Engineer: The target is an XRE family transcriptional regulator from bacteria, possibly just one domain of it.

Target sequence: MKSYEALNRAISRQTVEHARRLHVSTSLVHKWQEPSTDFTDSGAYNPLDRIETIIETALSLGVKPEDALAPIYYLAERFGQIVIPVPAIETSVTSVSAELLKTIQEFGDLASEASKALQDGKITWQEHDRINREAWELIRQVAVFLRRVEGAVKK

Starting minibinder: RRRWARIRRYVIAQLRLTVGFLRLLRRFHDDDDDDDDDERRAIRDEMQRLLREIEEQNAAAMEELAQ

Folding the sequences together gives this model.
Amino acid sequence: MKSYEALNRAISRQTVEHARRLHVSTSLVHKWQEPSTDFTDSGAYNPLDRIETIIETALSLGVKPEDALAPIYYLAERFGQIVIPVPAIETSVTSVSAELLKTIQEFGDLASEASKALQDGKITWQEHDRINREAWELIRQVAVFLRRVEGAVKK
Amino acid sequence: RRRWARIRRYVIAQLRLTVGFLRLLRRFHDDDDDDDDDERRAIRDEMQRLLREIEEQNAAAMEELAQ
């Protein structure tokens, strides 16, 4: 999906109201919903293209990907979505039941550890850091597993 | 095919619960010194509720695997 197509879908023919709320011309909002064909027109880049350029520029300057992608994480949080980096992975259906059982055990272990830390009504910095790190590692592993399951469904 | 859809649904539900828990954990820890006792208690209660729901999803998934 192209950036201008995504904006066209979100705006959904409400160009005038979007222009009014953004304090910009309706002509500009129309341009955001069209392909940019002239890179010399400084007003041609839509807001999604500008965010993309910010991210690409940060990455090219050596900013860590987790920081460079912060604009995406911000928007996802604002709208109740989650973003999980998923590398390209060869699909495999072997041991899906074993991976599911491991996943269930790891969620259970996380819940048990967190419940224990909450028993006294306080969480130390060490407990917070450990729980947070383990949870994000589990989320990442599960995202990889989910992608393998999706590949198996397609076949 | 229905088996894969059930697996996907359970995994997505657990991810949502875990992320929700982590957001509350951050609030609980970050605001510890200045928070109203009622607000801090509400955050802790919600965290405990999310952890119970994670355990319930685990029990349901284990039951389904036993079939």

Where does the binder sit?

Analyst: Its two helices lie along a largely hydrophobic, helical surface. The first mainly meets the target stretch from H128 to V153, while the second follows the target from L100 to L118. Every structure and outcome here is computed, not measured.

Engineer: What does the binder mutation W4D do?

Analyst: It ranks lower than the starting design, our baseline. W4, early in the first helix, covers the target's V96, V149 and V153, whereas aspartate only grazes S97. Binder I7 and V11 also lose the target's F145, although V11 finds other partners. A small, charged side chain is probably poor cover for this nonpolar patch.

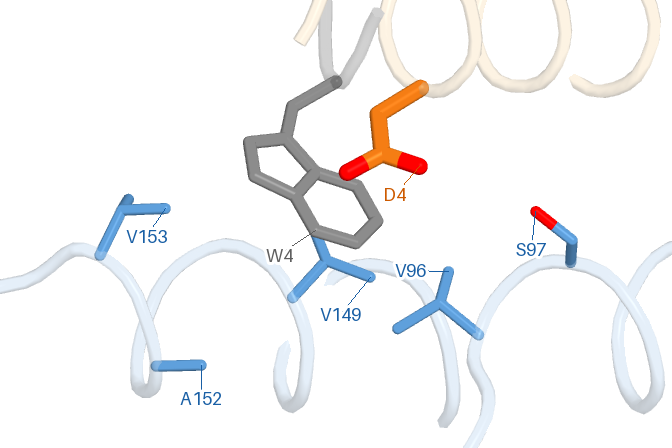
W4D near target V96, S97, V149 and V153, with the old side chain gray, the new one orange and target residues blue. In every panel, a dashed line is a polar contact in that particular model; the discussion ignores those that don't recur across predictions.

Engineer: And I54K, in the second helix?

Analyst: Predicted affinity is far lower. I54 rests against the target's F107, and with lysine there is no reliable bound model. The likely cost is burying a charge beside an aromatic ring.

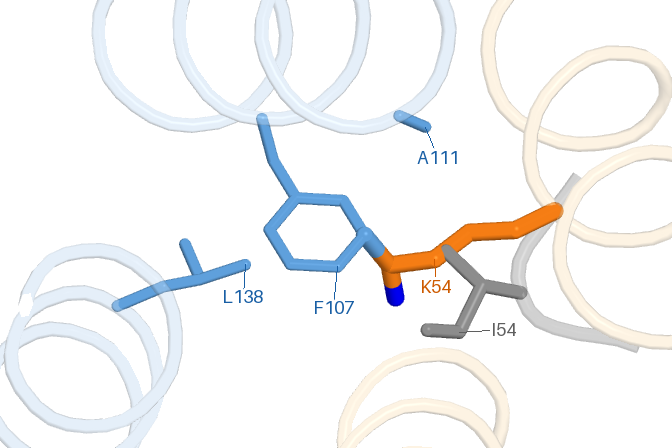
I54K with target F107, A111 and L138.

Engineer: How does Q14N/M62L compare?

Analyst: It ranks far lower. Binder position 14 still touches the target's F107, but L62 keeps only I104, where methionine also reached L101. Binder I7 and V11 lose target F145 and V142, respectively. Both replacements have less reach, which may loosen the fit, but their effects can't be separated.

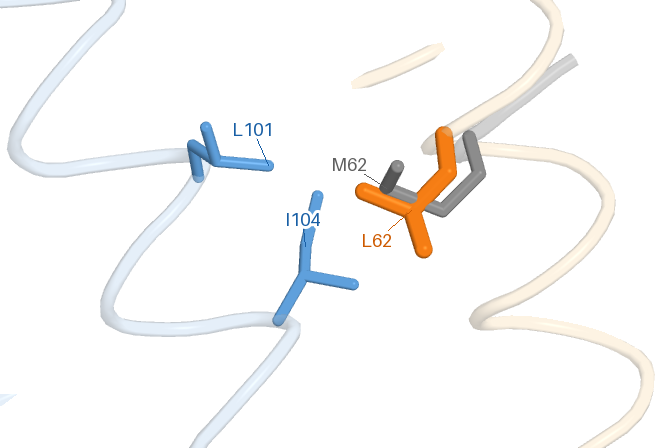
M62L with target L101 and I104.

Engineer: What about R23Q/R40P?

Analyst: That variant ranks far below the baseline, with no dependable placement on the target. Both arginines make only glancing contacts, R23 with target Q81 and R40 with G121 and K122. Proline could disrupt the second helix, and two positive charges disappear, but neither explanation is tested alone.

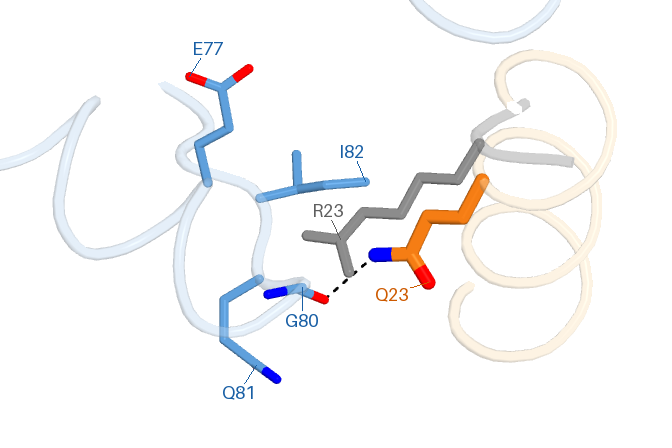
R23Q with target E77, G80, Q81 and I82.

Engineer: Suppose the second helix takes R44I/Q48L.

Analyst: Predicted affinity drops sharply. Both original residues skim the target's L118, and R44 also brushes G121. Hydrophobic replacements might seem suited to a leucine neighbor, yet no convincing complex emerges. These light contacts don't explain so large a loss.

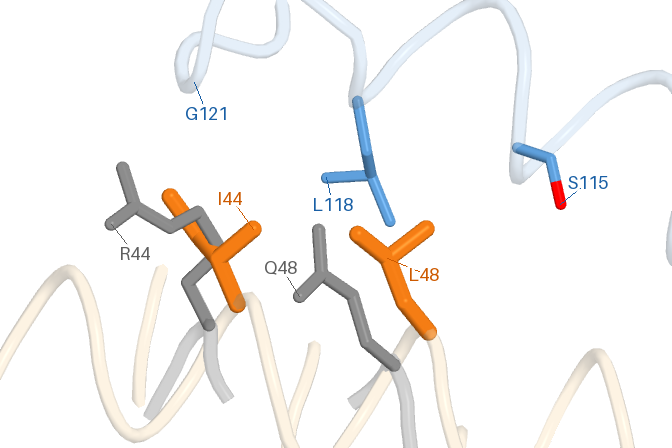
R44I/Q48L with target S115, L118 and G121.

Engineer: How does N58T fare?

Analyst: It ranks lower. N58 both touches the target's I104 and hydrogen-bonds to its backbone. Threonine contacts I104 and G108 but loses that bond, perhaps because its hydroxyl can't reach as far as the amide. Binder Q48 gains a hydrogen bond to target S115, while the first helix loses contacts with F145 and V153.

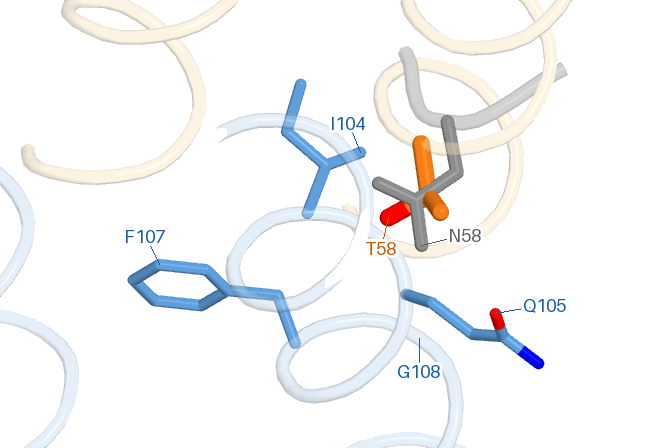
N58T with target I104, Q105, F107 and G108.

Engineer: What happens with L25I, in the first helix?

Analyst: Predicted affinity is lower. Isoleucine keeps leucine's contacts with target H128 and I131 and adds I123, and binder H29 gains a hydrogen bond to the I123 backbone. The contacts therefore don't account for the result. Branching next to the backbone may suit this spot less well.

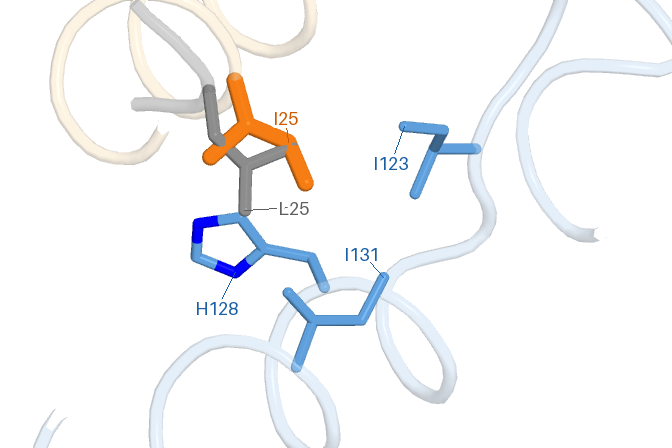
L25I with target I123, H128 and I131.

Engineer: And the same exchange at L15I?

Analyst: This variant ranks higher and becomes the baseline. I15 retains the target's I139 and V142 and also reaches I84. Elsewhere, binder L25 picks up target I123, and L65 picks up S97. Isoleucine's shape seems to fit this hydrophobic cluster better, so the same swap can go either way depending on its surroundings.

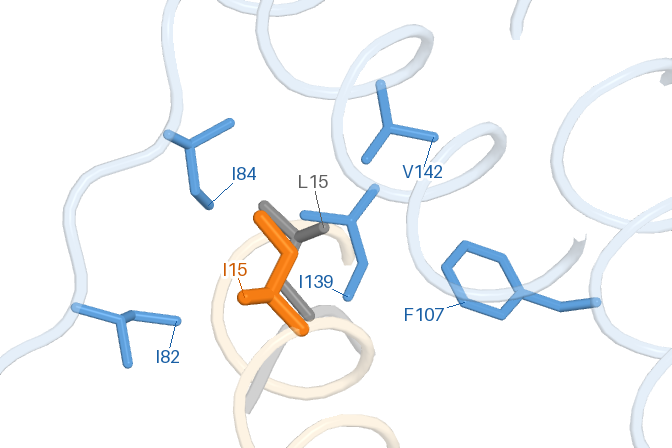
L15I with target I82, I84, F107, I139 and V142.

Engineer: With I15 in place, what does L25E/I54V do?

Analyst: It ranks far lower and yields no trustworthy bound structure. Glutamate puts a charge where L25 met target I123, H128 and I131, while valine shortens the side chain facing F107. Either could undermine the packing.

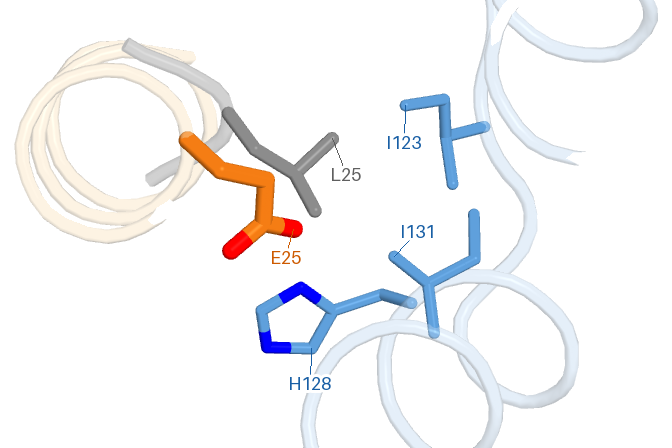
L25E with target I123, H128 and I131.

Engineer: How about Q14I/I54F?

Analyst: Predicted affinity is much lower, and the binder's placement is uncertain. Both positions touch the target's F107, one from each helix. Phenylalanine may crowd that space, or isoleucine may be a poor substitute for the flexible, polar glutamine. Making both more hydrophobic or bulkier around an aromatic ring is evidently no guarantee of a fit.

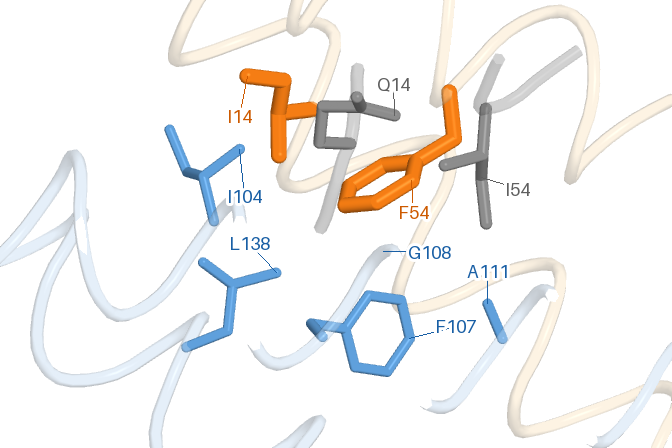
Q14I/I54F with target I104, F107, G108, A111 and L138.

Engineer: What comes of R1S/E55N?

Analyst: It ranks higher, so both mutations join L15I in the baseline. Position 1, at the binder's tip, has no stable target contact before or after. E55 lay against target A111, whereas N55 only brushes G108 and A111. Binder Q48 gains target L118, and L25 loses I123. Removing a charge beside small nonpolar residues may help, but the contacts offer no clear explanation, and neither mutation can take the credit alone.

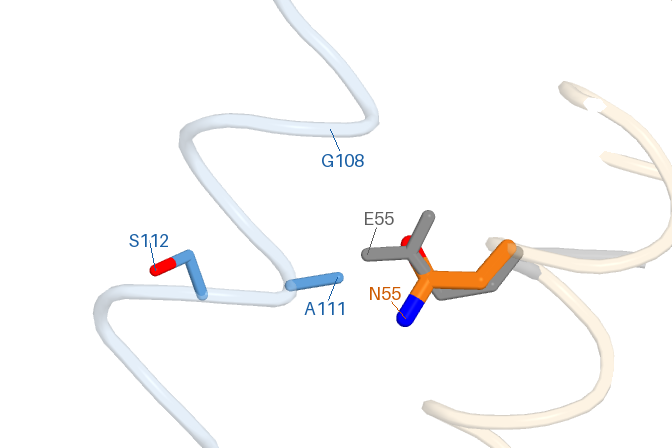
E55N with target G108, A111 and S112.

Engineer: Where does R23K/M47Q land?

Analyst: It ranks far lower, without a credible bound model. In this baseline, R23 hydrogen-bonds to the backbone of target G80, and M47 sits against L118. Lysine keeps the charge but lacks arginine's reach and bonding geometry, and glutamine makes a hydrophobic contact polar. Either might be responsible.

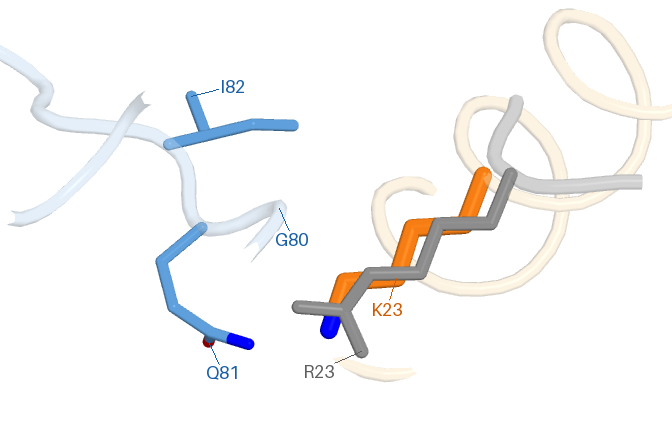
R23K with target G80, Q81 and I82.

Engineer: And L25F/L51Q?

Analyst: Predicted affinity falls a long way, and the complex can't be modelled reliably. L51 normally lies across target A111, A114 and S115, a shallow surface that probably offers glutamine little. Phenylalanine may also be too bulky beside target H128 and I131, though the pair leaves the cause open.

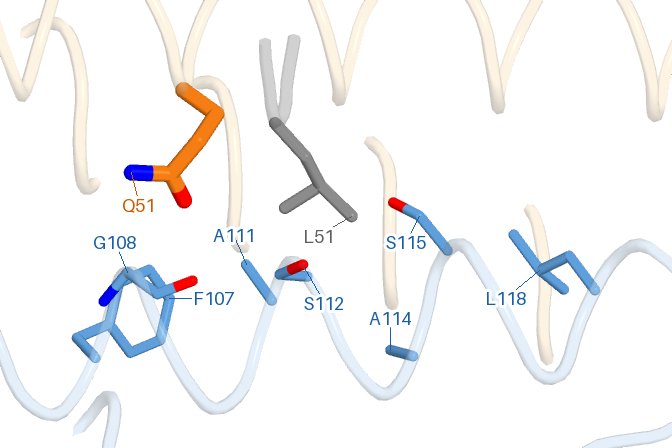
L51Q with target F107, A111, A114, S115 and L118.

Engineer: What does R40A do by itself?

Analyst: It ranks far lower. R40 now hydrogen-bonds to the backbone of G121, in a target loop, and alanine makes no lasting contact. Binder W4 and I7 lose contacts at the opposite end, and binder R26 comes close to the like-charged target R78. This suggests that the arginine helps position the whole binder.

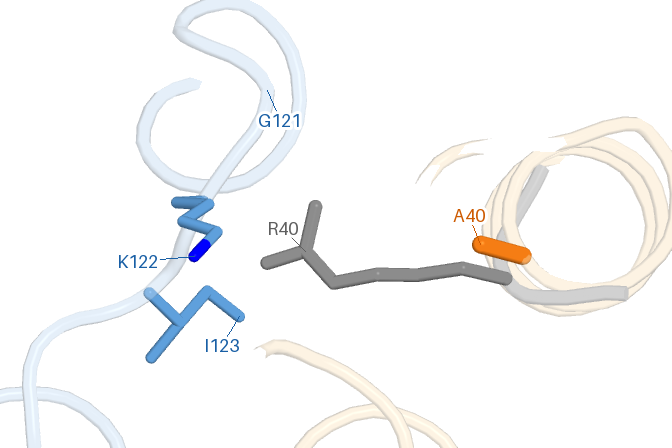
R40A with target G121, K122 and I123.

Engineer: What if the charges are reversed, with R40E/R44E?

Analyst: Predicted affinity is far below the baseline's. E40 loses the bond to target G121, and E44 only grazes L118, which R44 had rested against. The first helix also loses target F145 and I82. Glutamate can't donate a hydrogen bond to a backbone carbonyl, which is consistent with the alanine result, though position 44 may contribute too.

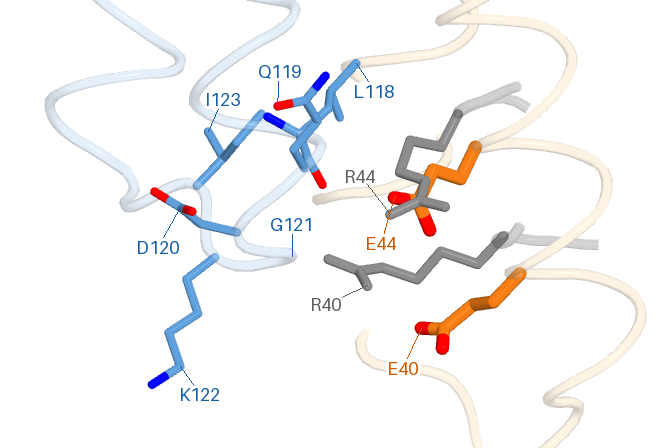
R40E/R44E with target L118, Q119, D120, G121 and K122.

Engineer: How does R8L turn out?

Analyst: It ranks far lower, and no binding mode is predicted with confidence. R8, in the first helix, lies along target L146 and forms a salt bridge with E150. Leucine could supply the nonpolar contact but not the charge pairing, so the salt bridge is the likelier loss.

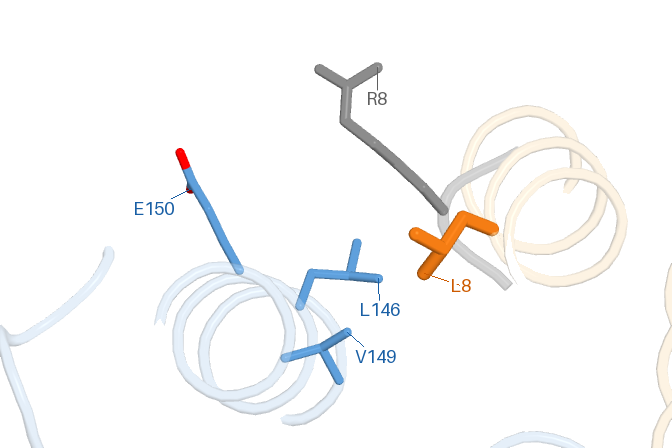
R8L with target L146, V149 and E150.

Engineer: Which design is best overall?

Analyst: The one carrying R1S/L15I/E55N. It ranks far higher than the start, and its predicted interface is confident.

Final sequence: SRRWARIRRYVIAQIRLTVGFLRLLRRFHDDDDDDDDDERRAIRDEMQRLLREINEQNAAAMEELAQ

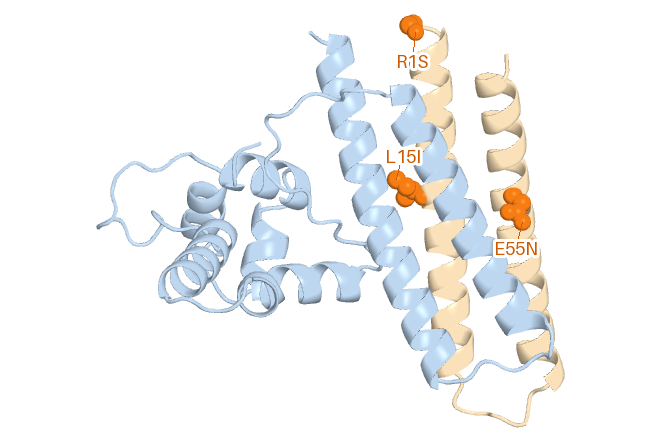
The final complex, with the target pale blue, the binder pale orange and side chains that differ from the start as orange spheres.

Engineer: So what does this target want from a binder?

Analyst: The predictions favor closely fitted hydrophobic side chains along both helices. That means a large nonpolar residue like W4 over target V149 and V153, isoleucine at 15 against I139 and V142, leucine at 25 beside H128 and I131, and isoleucine at 54 on F107. Binder Q14, M47, L51 and M62 also line the interface and look worth keeping, although they change only in paired mutations.

Around that core, the predictions favor polar residues with specific partners: binder R8 with target E150, R40 with the G121 backbone, N58 with the I104 backbone and, less certainly, R23 with the G80 backbone. Serine at 1 and asparagine at 55 are favored as a pair. Avoid charges on the hydrophobic patches, shortening the side chains that reach the target's backbone, and assuming that more hydrophobicity or more contacts will raise predicted affinity.